The starting design was an 89-residue minibinder of three helices, with no convincing position on its target, the molybdopterin synthase sulfur carrier subunit from seed plants.

Target: MDKEVITKIESDDTSSVEIKVLLFARARELAGVPDLTLKMPSGSTTQKCMDELVLKFPSLEEVRCCVVLALNEEYTTDSAIVQHRDELAIIPPISGG

Starting binder: MSEKAEEFKRIIEKIEAIIAKIEAIAKSPKGGDGVSDEFDEIANELVKLLREIRKLAKETEDDEDDDIIETAIDKIVAAIFAIKEILKK

This is the structural model for those sequences.
């Protein structure tokens, strides 16, 4: 139980960024939260952010292929670089489709 | 009521007007190839409204506003994916 948890406290965060992730529709339902803060290495893409989200919430795999990503109120792709205090919105299709 | 409630209503009215424009364009056989840039701009506006609603929701914390906010979010998401479906064709 006490394996791996401590590695997040290491002092190798000299070039990391913190972003706010906003989860909508099915993604919010699958994750069980409307938003969260995600710490990522500097230079991380939105795709890497999505990969990290799926690691934290494996159920998000269900919608990963179909989501719309928006960065700071703008539609974006999976290759955009996130910056400190960015807001990344995960917008999956409406269910049933 | 509060000024925040009026802001929610203005945002919802904008969302509904945009949805009506999307539906009109989707029904028109004249939806030529030059429309894709316009739809991208509409999609960005809808995402911007979505974030504004979420920010306002955090400021009010009223339970009754949660139903209005959730309905608006669902409409925005449906509109964004309707645009993407039109553009795929």

Every structure and effect described here was computed, not measured. Each round made a few swaps in the template, meaning the best binder so far.

## Round 1

The swaps were I11→T, R54→F and F81→N, one per helix, at positions with no established contacts. Together they were expected to weaken binding. The binder still found no reliable pose, so contacts offered no explanation.

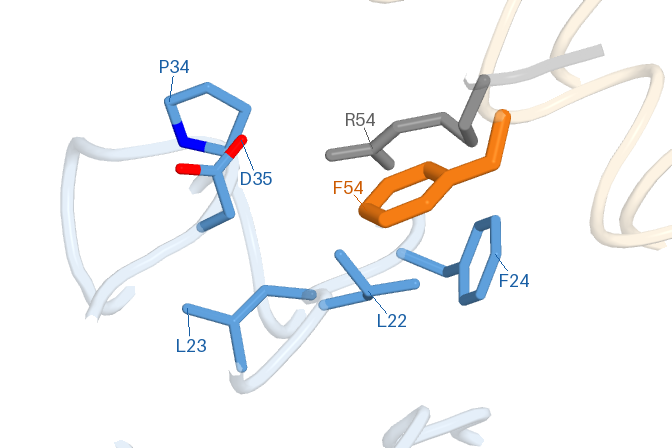
R54→F near target L22, F24, P34 and D35, with the old side chain gray, the new one orange and target residues blue. These views use one predicted model apiece and draw its polar contacts as dashes; some don't hold up in repeat predictions, and the text doesn't count them.

## Round 2

R54→F and F81→N returned on the undocked starting binder, now with V47→I in helix 2. With these, the complex was predicted to be less stable. Placement remained uncertain, and the swaps could not be judged separately.

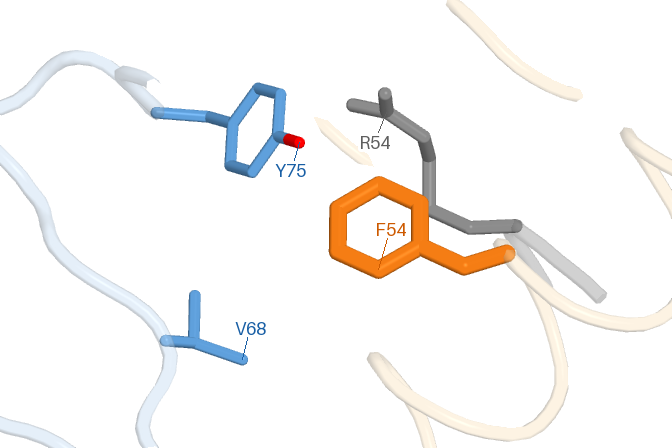
R54→F with target V68 and Y75, the old binder laid onto the new pose.

## Round 3

E52→Q and R54→F in helix 2 came with F81→M in helix 3, again with no known contacts to lose. This binder was predicted to bind less avidly than the template. Methionine kept position 81 hydrophobic, but no dependable pose emerged.

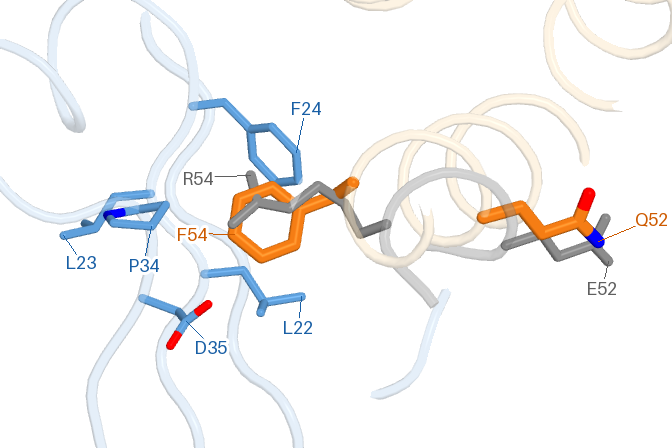
R54→F and E52→Q near target L22, F24, P34 and D35.

## Round 4

V47→I, R54→F and K58→Q all fell in helix 2 of the still undocked binder. Against the template, predicted binding was stronger, and all three were carried forward.

A defined pose appeared. I47 packed against target A70, E73 and Y75, F54 lay on target L22, F24, P34 and D35, and Q58 hydrogen-bonded to D35. A phenyl ring plausibly suited that largely nonpolar patch better than arginine. Round 2 had also contained I47 and F54, so adding Q58, keeping F81, or both apparently mattered.

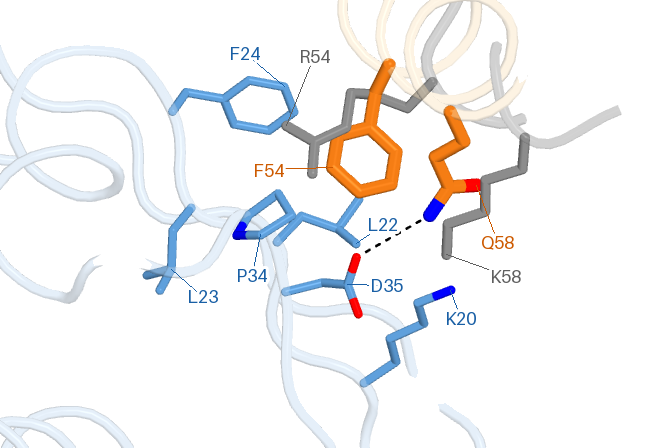
R54→F and K58→Q with target L22, F24, P34 and D35.

## Round 5

D66→R and V77→I were in helix 3. D66 had no steady contact, while V77 touched target I91, P93 and I94. The pair was expected to improve binding and joined the template.

I77 packed on target I91 and I94, and R66 found no steady partner. Elsewhere, binder E70 gained a salt bridge to target R28, while binder I80 left target I91. The extra hydrophobic bulk or the bridge may have helped.

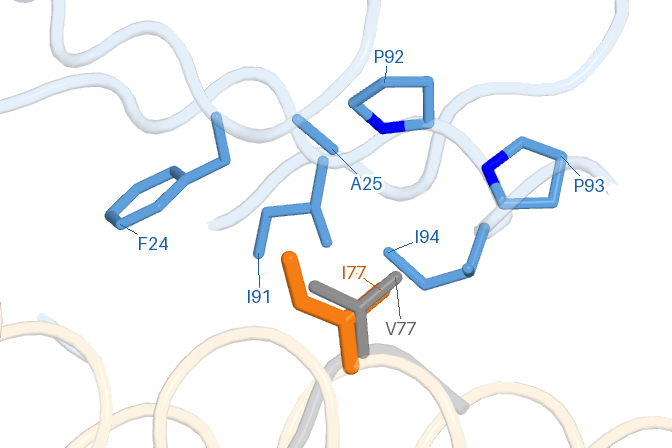
V77→I with target I91, P93 and I94.

## Round 6

F81→N was combined with E85→A and I86→A. Only F81 had been engaged, packing on target V68, I91, P92 and P93. The modelled complex became far less stable.

N81 hydrogen-bonded to the backbone of target C66, and the pose shifted. Binder F54 traded target L22 for A25 and I91, binder L50 and K48 lost target F24 and E73, and binder A43 met target Y75. A small amide probably could not replace a ring on such a hydrophobic surface.

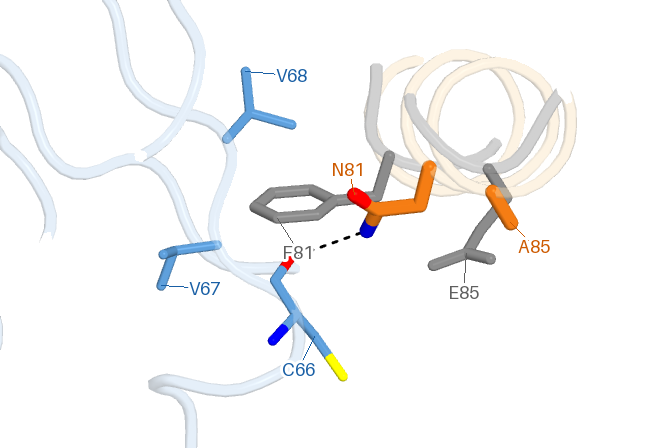
F81→N and E85→A near target C66, V67 and V68, the old binder laid onto the new pose.

## Round 7

F81→N and I86→A came with A57→H in helix 2. Of the old residues, only F81 had steady contacts, on the patch from target V68 to P93. The variant was predicted to bind less avidly than the template.

N81 touched target P93 and hydrogen-bonded to the P92 backbone, but no longer covered V68 or I91. Binder F54 lost target D35, and the bridge from binder E70 to target R28 broke. Again, a hydrogen bond seemed poor compensation for lost packing.

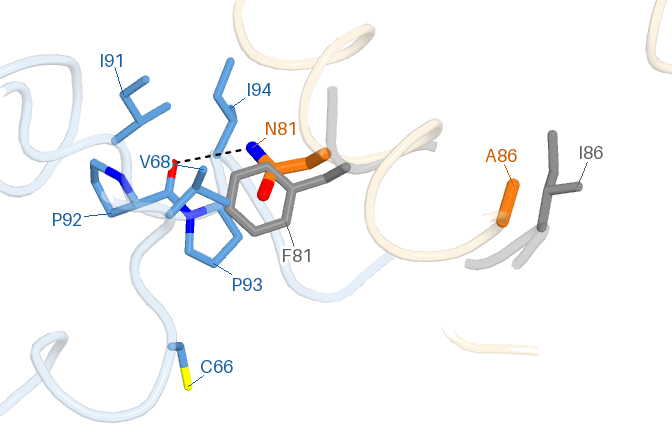
F81→N and I86→A with target V68, I91, P92 and P93.

## Round 8

The swaps were K48→R, Q58→F and I80→W. K48 had rested on target E73, Q58 had by then only grazed target P34 and D35, and I80 had packed on target V68. Relative to the template, computed binding was far weaker. No reliable pose survived. Every replacement was larger, so crowding was a possible cause.

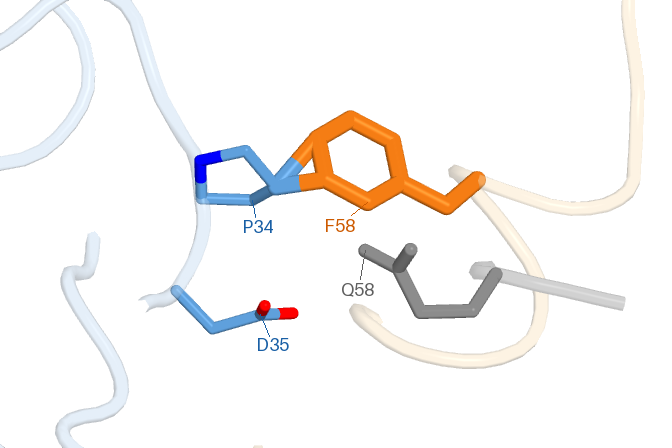
Q58→F beside target P34 and D35.

## Round 9

D74→W, I77→Y and F81→W placed large aromatics along helix 3. D74 had touched target I94, I77 had touched I91 and I94, and F81 had covered V68 and I91 through P93. The set was expected to weaken binding severely. The pose was lost, perhaps because adjacent helical turns could not fit so much bulk against the target.

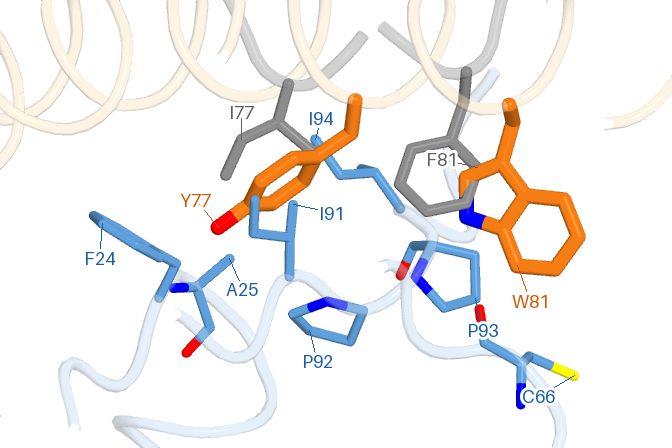
I77→Y and F81→W near target I91, P92, P93 and I94.

## Round 10

I47→V, I77→V and F81→L trimmed the side chains lying on target A70, E73 and Y75, on I91 and I94, and on the V68 patch, respectively. The complex was predicted to be much less stable, and its pose became uncertain. All three stayed hydrophobic, suggesting that size and shape mattered too. V77 had supported a pose in round 4, making it an unlikely sole cause.

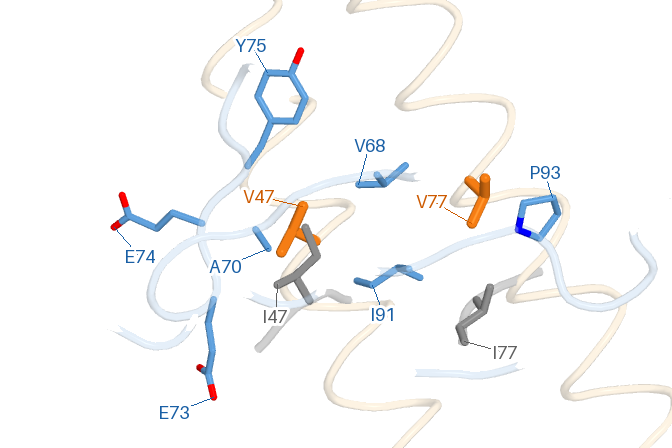
I47→V and I77→V near target A70, E73, Y75 and I91.

## Round 11

The swaps were N44→H, F54→W and I77→R. N44 had packed on target E74 and hydrogen-bonded to the Y75 backbone, F54 had covered the L22 and F24 patch, and I77 had met I91 and I94. This binder was predicted to bind far less avidly than the template. It had no settled pose. A charge facing two isoleucines was a likely liability, though the other swaps could also have disturbed the fit.

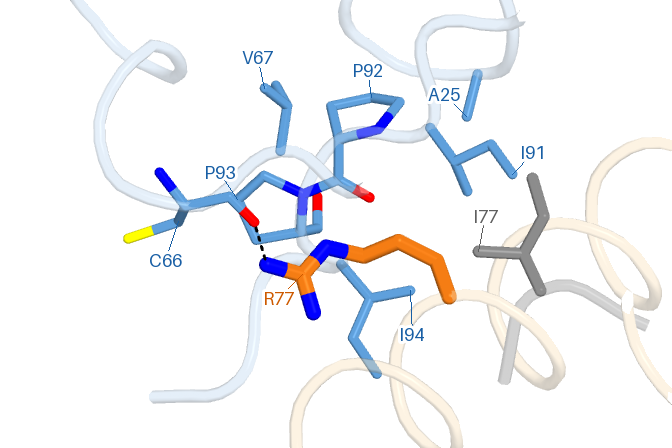
I77→R near target I91, P93 and I94.

## Round 12

I47→N, L50→I and F81→A changed the residues packing on target A70, E73 and Y75, on F24 and I91, and on the V68 patch, respectively. Compared with the template, predicted binding was much weaker. The binder no longer docked convincingly, probably because both contacting helices had given up nonpolar surface.

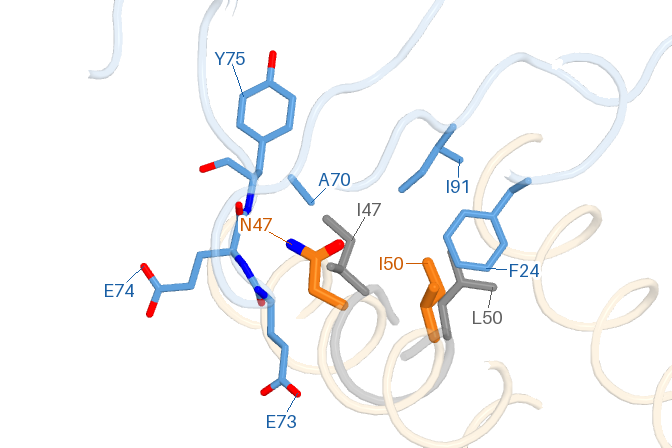
I47→N and L50→I near target F24, A70, Y75 and I91, the variant laid onto the earlier design's pose.

## Round 13

A5→M in helix 1 accompanied K55→T and L56→I in helix 2. None of the old residues steadily touched the target. The swaps were expected to improve binding and were kept.

The new residues made no steady contact either. Binder R51 now packed on target L22, though close to the like charge of target K20. Any benefit was presumably indirect.

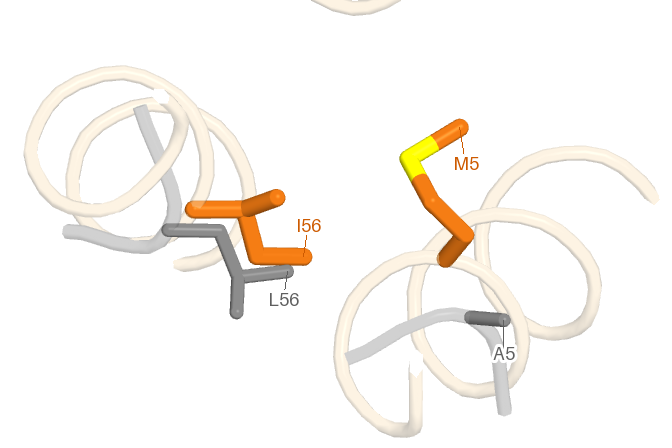
A5→M and L56→I, with no target residue close enough to draw.

## Round 14

The swaps were N44→K, L50→K and F81→Y. N44 had held target E74 and Y75, L50 had packed on F24 and I91, and F81 had covered the V68 patch. With these, the modelled complex was far less stable and lacked a trustworthy pose. Burying lysine against target F24 and I91 looked costly, so the tyrosine could not be judged alone.

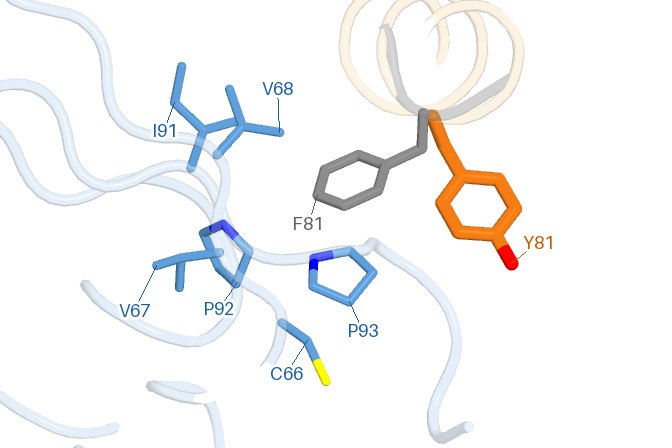
F81→Y near target V68, I91, P92 and P93, the variant laid onto the earlier design's pose.

## Round 15

I11→T and I68→A changed residues without steady target contact, while F81→N removed the ring from target V68, I91, P92 and P93. The result was predicted to bind much less avidly than the template. No clear pose remained. Losing the ring was the likeliest cause, although shrinking two isoleucines might also have loosened the binder's fold.

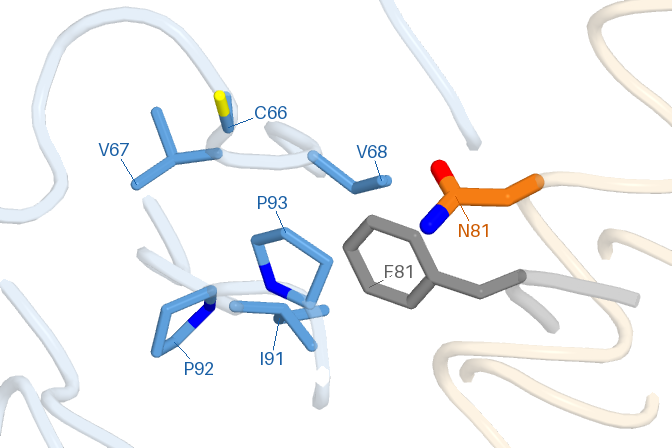
F81→N near target V68, I91, P92 and P93.

## Round 16

A57→H, A78→I and K88→A came next. A78 had just brushed target I94, and the others had no steady contact. Against the template, computed binding was stronger, and this became the new template.

I78 packed properly on target I94, H57 grazed target R28, and A88 stayed clear. The longer aliphatic side chain probably closed a gap, though it was not tested alone.

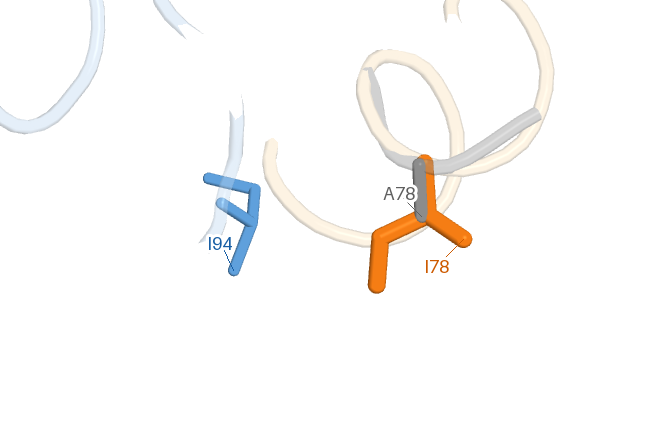
A78→I beside target I94.

## Round 17

I78→W and K84→Y replaced helix 3 residues that packed on target I94 and V68, respectively. The pair was expected to weaken binding greatly.

Y84 kept target V68 and added Y75, but W78 scarcely reached I94, and binder Q58 lost its hydrogen bond to target D35. The big rings may have changed how the binder sat, outweighing the added contact.

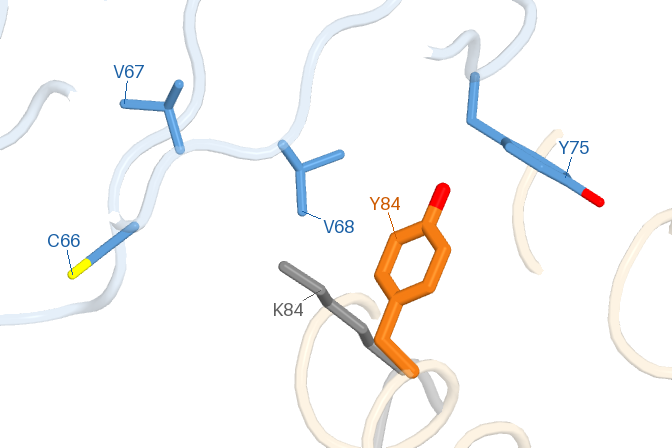
K84→Y with target V68 and Y75.

## Round 18

I42→L in helix 2 came with D67→R and T71→R in helix 3, all at positions without steady target contact. The complex was predicted to be more stable, and the swaps were retained. The new side chains also stayed off the target, so contacts did not explain the gain.

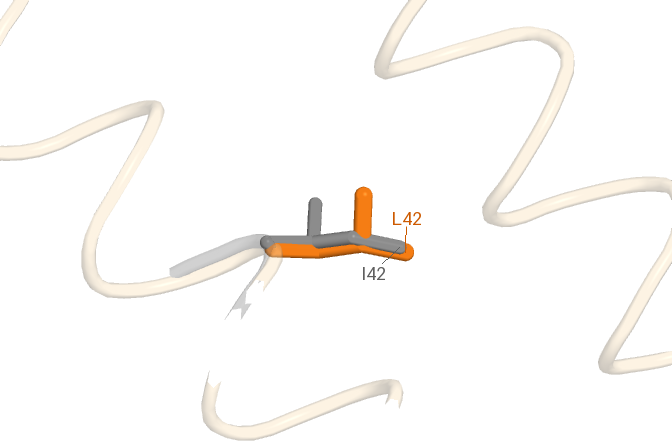
I42→L, with no target residue close enough to draw.

## Round 19

K4→N and A24→V in helix 1 accompanied D40→L in helix 2. None of the old residues had a steady target partner. This binder was predicted to bind more avidly than the template and replaced it.

L40 packed on target Y75, while N4 and V24 stayed off the interface. Leucine suits an aromatic face better than aspartate, making it the most plausible contributor.

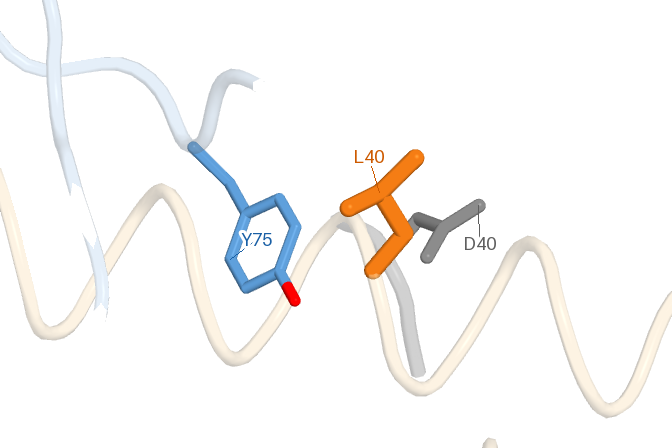
D40→L beside target Y75.

## What the predictions favor

The round 19 design was the best overall, with a confidently modelled interface and far stronger predicted binding than the start.

Final binder: MSENMEEFKRIIEKIEAIIAKIEVIAKSPKGGDGVSDEFLELANELIKLLREIFTIHQETEDDEDRRIIERAIDKIIIAIFAIKEILAK

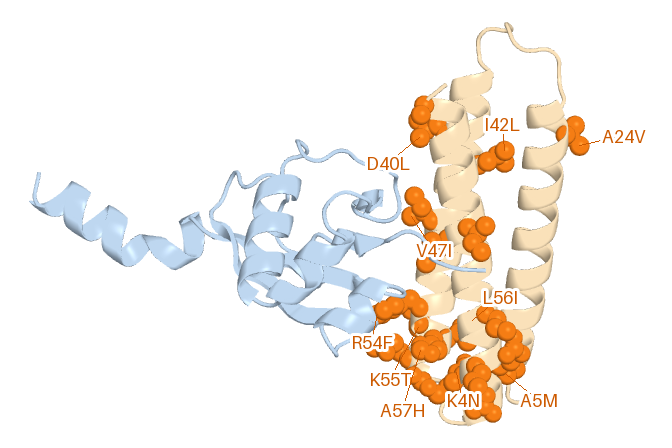
The final complex, with the target pale blue, the binder pale orange and side chains that differ from the start as orange spheres.

The predictions favor two helices presenting well-fitted hydrophobic side chains. On helix 2, that means aliphatic L40 and I47 at target Y75, L50 on target F24 and I91, and aromatic F54 over target L22, F24 and P34. On helix 3, it means I77 and I78 at target I94, I80 on target V68, and F81 across target V68, I91, P92 and P93. Every variant that replaced F81 fared worse, although each carried other swaps.

Polar partners completed the modelled interface. Binder N44 and Q58 hydrogen-bonded to the target Y75 backbone and D35, while binder R51 and E70 formed salt bridges with target E87 and R28. Binder R51 and R66 also remained near like charges, target K20 and R28.

The predictions argue against putting charged or small polar residues on the hydrophobic patches, trimming several packing residues at once, or crowding the interface with larger rings. Every set of swaps containing a tryptophan came out far worse.